The target was an archaeal Lrp/AsnC family transcriptional regulator.

Target sequence: MVVGYILIKTEAAKEHSVYERLKHIEEVVEVHALFGEYDFIVKLEAEDFNKLGEIVVDKIRAIDGVKDTETLTGPDTLSF

Starting nanobody, numbered sequentially along its chain: EVQLQASGGGLVQAGGSLRLSCAASGRTSRIAYTAWFRQAPGKEREFVTAIRWSDGSTSYTDSVKGRFTISRDNAKNTVYLEMNSLKPEDTAVYYCATSRVNTNLRLVGESDYNYWGQGTQVTVSS

Here is the predicted structure of the unmutated complex.
């Protein structure tokens, strides 16, 4: 399992409809509303980084009203 | 998929108390919130209360604050609603529902919840 954080910028007046779609995506485990340049940050859990990328493209960026996204992720097995 | 079983409803006189239970089964590791909604005859289903599983934080609609208490038993995957000082206007079918997604937003709408139980009838007579 890998984790990704996706910053989401929405079209004006589409914030609610995008939120409604985000919370029903199977791989989405957190959705937080933000102030500033981005409107949401979501936490995704996926099988691997290829699946993570597919979710971003096929399920998140495909939502009507999503203007832009930025994907933040790290290595599979990192410990400190 | 999560299955929910609501129970504990019944007939009670005004001023009385009831305890509802919502037992969860299936993919319960992904439950983030459990909520109670209610629907009175001829009315829309409305939010009553919710609890976050991770930290036990709670929220209540104004009309039940101080009278209703939501709690959880993580070991049994069960959420309880303790209803005290019941009034005739509390008469409704009570539904429990769960959400998989943690959020900094308030989860008071039906669309905020992924899985729903069967209702249990609560009737408060005067």
């Amino acid at each position: 399992m890998v984790v990704g954080y996706i910053l989401i910028k929405t079209e004006a007046a589409k914030e609610h409809s995008v939120y409604e779609r985000l919370k029903h995506i199977e791989e989405v485990v957190e959705v937080h509303a933000l102030f500033g340049e981005y409107d949401f940050i979501v936490k995704l859990e996926a099988e691997d980084f290829n699946k993570l990328g597919e979710i971003v493209v096929d399920k998140i960026r495909a939502i009507d009203g999503v203007k832009d996204t930025e994907t933040l992720t790290g290595p599979d097995t990192l410990s400190f | 998929e999560v299955q929910l079983q609501a129970s504990g409803g019944g007939l009670v006189q005004a001023g009385g108390s009831l305890r509802l239970s919502c037992a969860a089964s299936g993919r319960t590791s992904r439950i983030a919130y459990t909520a109670w909604f209610r629907q009175a005859p001829g009315k829309e289903r409305e939010f009553v209360t919710a609890i976050r599983w991770s930290d036990g934080s709670t929220s209540y609609t104004d009309s039940v604050k101080g009278r209703f208490t939501i709690s959880r038993d993580n070991a049994k995957n069960t959420v309880y609603l303790e209803m005290n000082s019941l009034k005739p206007e509390d008469t409704a079918v009570y539904y429990c529902a769960t959400s998989r997604v943690n959020t900094n937003l308030r989860l008071v709408g039906e669309s905020d919840y992924n899985y729903w139980g069967q209702g249990t009838q609560v009737t408060v007579s005067s």

Every structure and binding outcome here was estimated by computation, and none was measured.

## Round 1: R30T and N114W

For the R30T and N114W variant, the interface was predicted to bind worse. In the binder's CDR1, R30 had hydrogen-bonded to the backbone of target E26, while N114 in CDR3 had only grazed target K23 and H24. The variant had no reliable pose, so we could blame neither change alone. The starting design remained our reference.

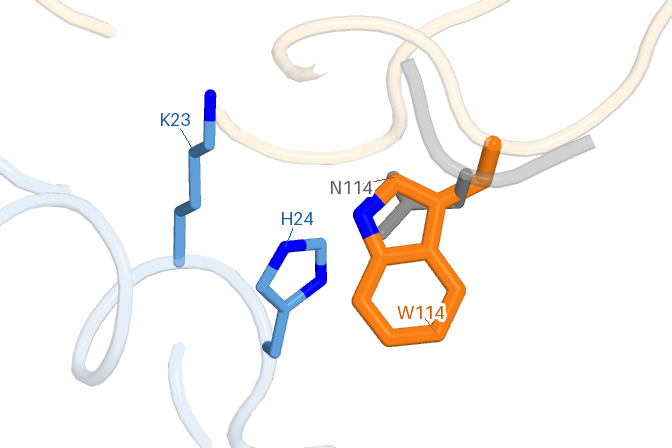
N114W beside target K23 and H24, with the old side chain gray, the new one orange and target residues blue. Dashes in these pictures mark polar contacts in a single prediction; only those that persist from model to model count as bonds in the text.

## Round 2: R100L

The predicted outcome of R100L, in CDR3, was no real change in binding. Arginine had hydrogen-bonded to the backbone of target I25, whereas leucine merely brushed V29. That bond seemed dispensable here, but the reference kept its arginine.

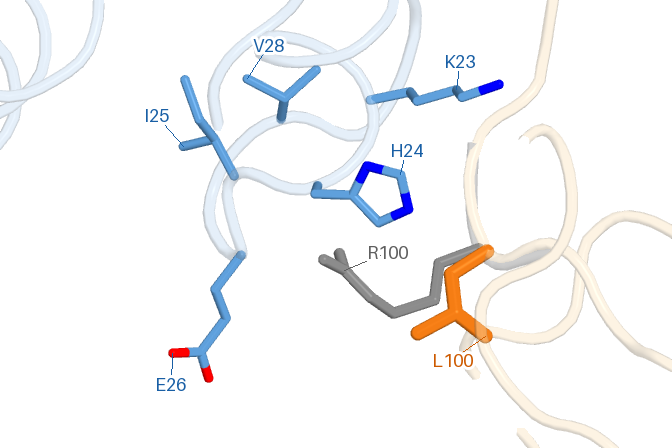
R100L with target K23 through E26 and V28.

## Round 3: N102Q and N114H

The model said N102Q with N114H greatly strengthened the interface. Q102 kept its backbone hydrogen bonds to the target strand at V29 and V31, and its longer side chain now rested against E30. H114 turned a glancing contact into a hydrogen bond to the backbone of target K23. Either could have helped, even as binder R100 lost its bond to I25. This became the reference.

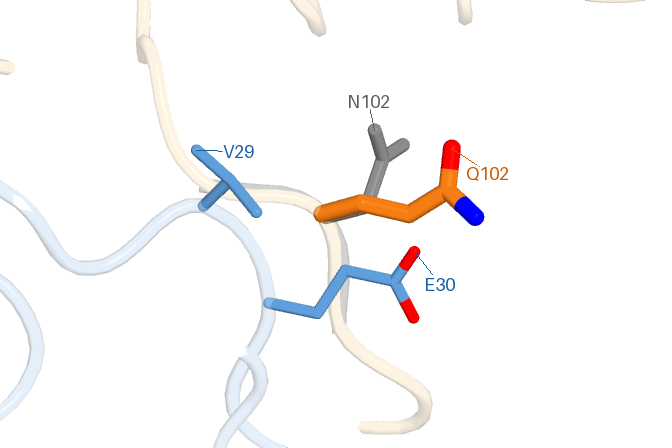
N102Q with target V29 and E30.

## Round 4: L107I

With L107I in CDR3, the complex was expected to form more readily. Leucine had skimmed target Y19, and isoleucine made no lasting target contact, although binder R100 regained its bond to I25. Perhaps the branched side chain helped settle the loop. We carried the change forward.

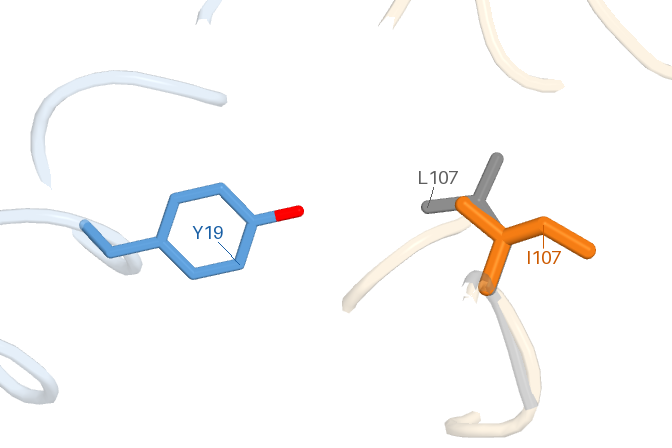
L107I near target Y19.

## Round 5: R100I and N104K

Once R100I and N104K were introduced, the nanobody became a much weaker binder in the predictions. In the reference, R100 bonded to target I25 and formed a salt bridge with E26. N104, also in CDR3, lay against target H32 and hydrogen-bonded to it and to the A33 backbone. Both side chains went at once, no trustworthy pose emerged, and the reference stood.

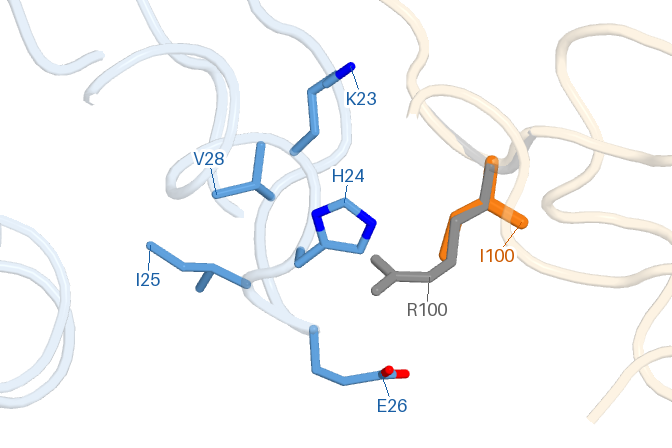
R100I, laid onto the earlier design's pose, with target K23 through E26 and V28.

## Round 6: V101D

For the V101D variant, modelled binding was far worse. This CDR3 valine had nestled against target K23, E30 and V31. Without a dependable pose we could only infer why, but aspartate would put a negative charge into a snug site beside E30. Valine stayed.

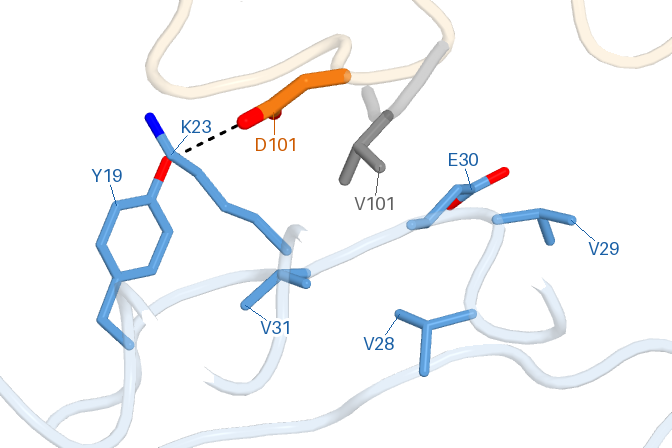
V101D with target Y19, K23 and V28 through V31.

## Round 7: R30G and R100S

The computed outcome of R30G with R100S was a large loss of binding. Both arginines had formed salt bridges with target E26, and they had bonded to the backbone at V28 and I25, respectively. Removing both charges plausibly cost this loop its grip, though the variant could not be placed with confidence. We kept neither change.

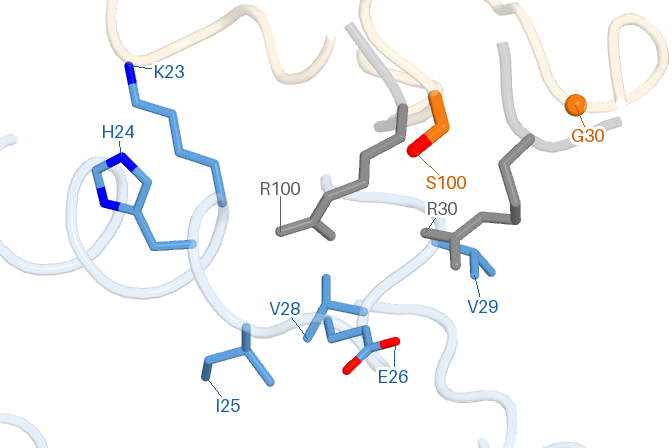
R30G and R100S with target K23 through E26, V28 and V29.

## Round 8: R100K and N104W

The model said R100K with N104W severely weakened the interface. Lysine preserved the charge that had faced target E26, but tryptophan replaced a small amide, bonded to the A33 backbone, with a bulky ring. That cast suspicion on position 104, although no clear pose confirmed it. The reference held.

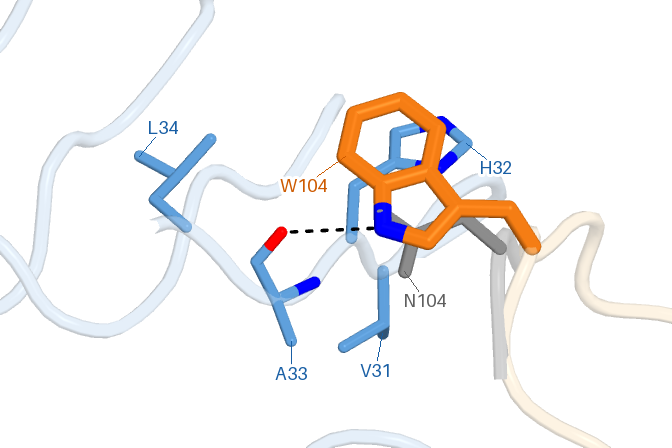
N104W with target V31 through L34.

## Round 9: N104E

With N104E, the complex was predicted to form far less readily. Glutamate still touched and hydrogen-bonded to target H32, but the backbone bond to H32 and the bond to A33 disappeared. A new backbone bond from binder S111 to target H24 did not compensate. This lone change suggested that asparagine's short reach and ability to donate hydrogen bonds suited the strand, and we retained it.

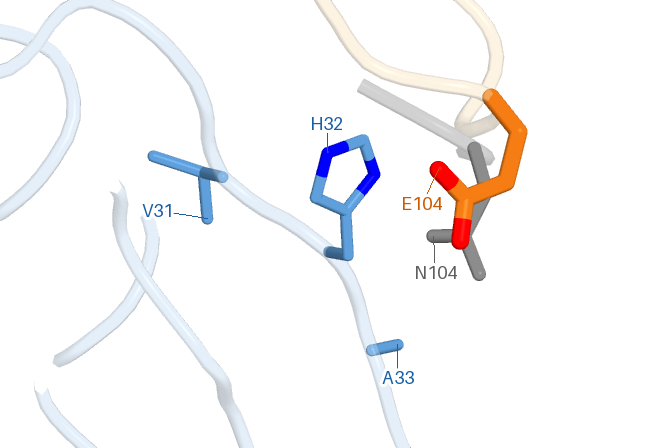
N104E with target V31, H32 and A33.

## Round 10: R100K and S111G

Once R100K and S111G were introduced, the nanobody became a weaker predicted binder. Lysine kept the salt bridge with target E26 but lost the I25 bond. Glycine, in CDR3, kept the backbone bond to target K23 but lacked serine's hydroxyl for E20. Either loss might have mattered, and we dropped the pair.

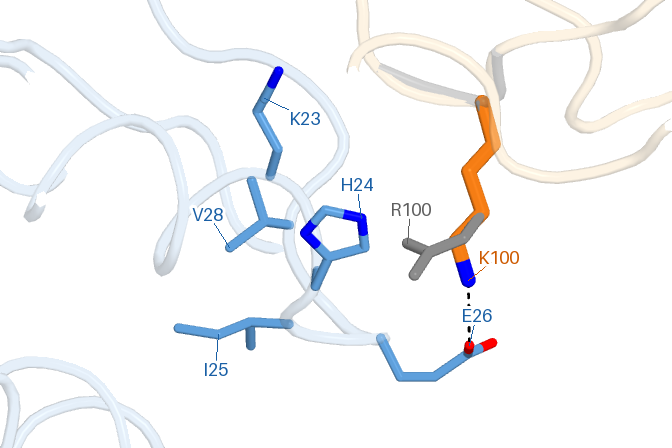
R100K with target K23 through E26 and V28.

## Round 11: Q102H and N104I

For the Q102H and N104I variant, computed binding was much worse. The original residues had held the target strand from V29 to A33, and isoleucine's side chain could not reproduce asparagine's hydrogen bonding. The pose was too uncertain to reveal what histidine did. The reference was unchanged.

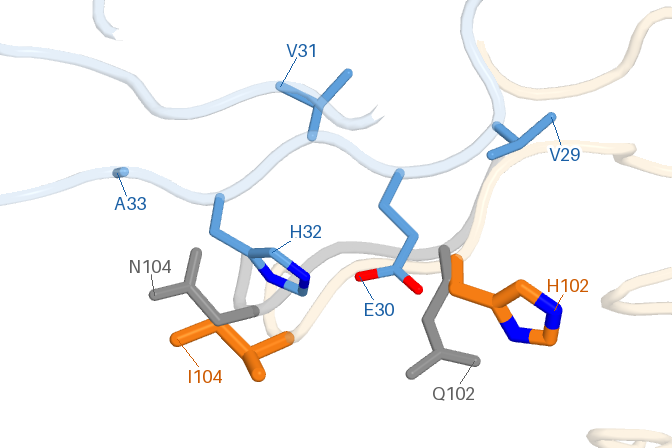
Q102H and N104I with target V29 through A33.

## Round 12: N104F and H114K

The predicted outcome of N104F with H114K was a steep loss of binding. Phenylalanine removed the amide beside target H32 and A33, while lysine replaced the histidine bonded to the K23 backbone, possibly bringing like charges together. No credible pose settled the matter, and both changes were discarded.

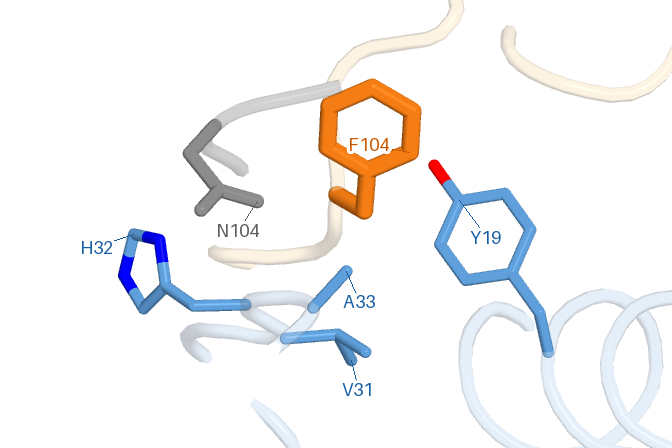
N104F, laid onto the earlier design's pose, with target Y19 and V31 through A33.

## Round 13: V101T and L105M

The model said V101T with L105M weakened the interface. Threonine still met target E30 and V31 but lost K23, while methionine, also in CDR3, covered Y19 and A33 as leucine had. Binder T103 gained a hydrogen bond to Y19, but R30 and R100 lost theirs to V28 and I25. A more polar position 101 may have loosened the fit, though it was not tested alone. The reference stayed.

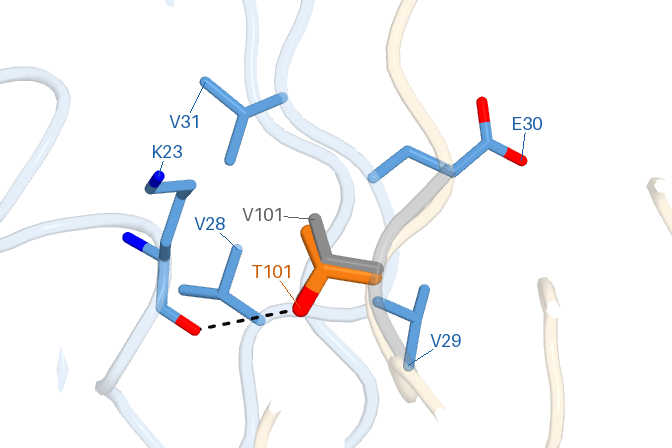
V101T with target K23 and V28 through V31.

## Round 14: Q102E and N104L

With Q102E and N104L, the complex was expected to form much less readily. Glutamate put a negative charge near target E30, and leucine could not supply asparagine's side-chain bonding along H32 and A33. Both explanations remained guesses without a convincing pose, and we kept neither change.

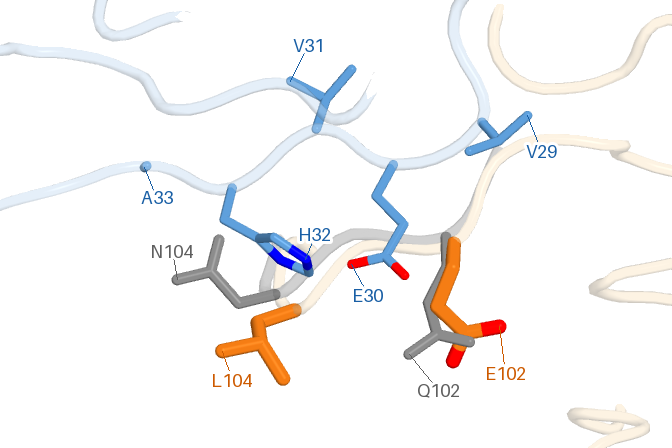
Q102E and N104L with target V29 through A33.

## Round 15: R52N and G109E

Once R52N and G109E were introduced, the nanobody became a tighter binder in the model. Neither position, in CDR2 and CDR3 respectively, touched the target consistently before or after. Binder Q102 recovered its packing against target E30, which had lapsed along the way, but the contacts did not explain how. This became the reference.

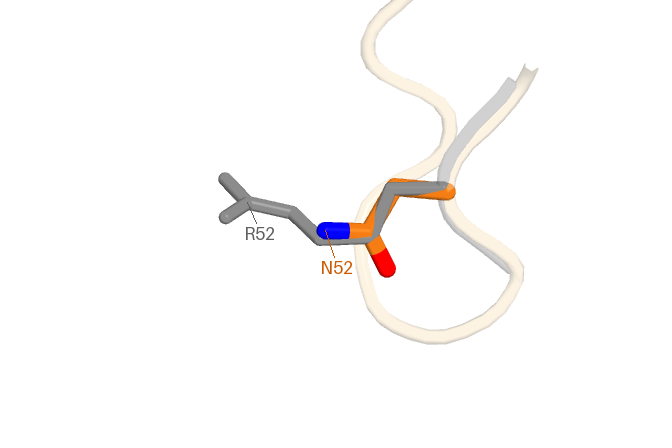
R52N, with no target residue close enough to be drawn.

## Round 16: R100I and Q102W

For the R100I and Q102W variant, predicted binding was worse. Tryptophan preserved the backbone bonds to target V29 and V31 and the contact with E30. Isoleucine gave up the E26 salt bridge and only brushed V29. That lost bridge was a possible cause, though leucine had been tolerated there before it formed, and tryptophan's bulk could also have hurt. The reference held.

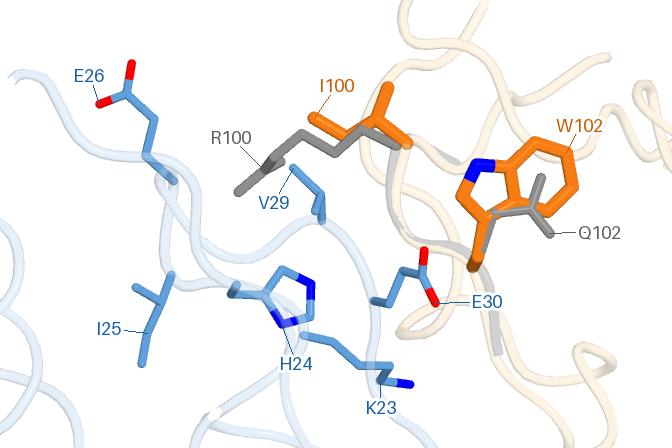
R100I and Q102W with target K23 through E26, V29 and E30.

## What the target wanted

The best design carried R52N, N102Q, L107I, G109E and N114H. It had a confidently modelled interface and was predicted to bind far better than the start.

Final sequence: EVQLQASGGGLVQAGGSLRLSCAASGRTSRIAYTAWFRQAPGKEREFVTAINWSDGSTSYTDSVKGRFTISRDNAKNTVYLEMNSLKPEDTAVYYCATSRVQTNLRIVEESDYHYWGQGTQVTVSS

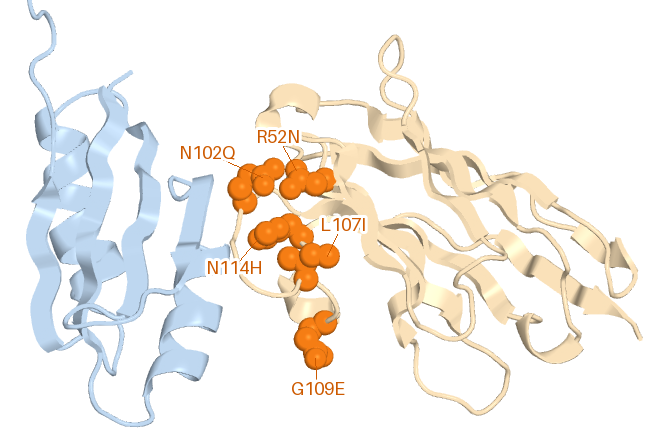
The final complex, target pale blue and binder pale orange, with side chains that differ from the start as orange spheres.

The predictions favored a CDR3 lying along the target strand from V29 to A33. On the binder, that meant nonpolar V101 against K23, E30 and V31, Q102 and T103 bonding to the strand's backbone, the small amide of N104 at H32 and A33, and hydrophobic L105 against Y19 and A33.

Around that core, the favored design placed positive R27, R30 and R100 near target E26. Binder S111 offered a hydroxyl to target E20, D112 paired with K23 despite sitting near the like-charged E20, and H114 bonded to the K23 backbone. Positions with no steady target contact also offered predicted gains.

The predictions argued against an acid at binder position 101, against removing the arginines at 30 and 100 together, and against replacing N104. Every variant that lost this asparagine fared far worse, although only glutamate was tried alone.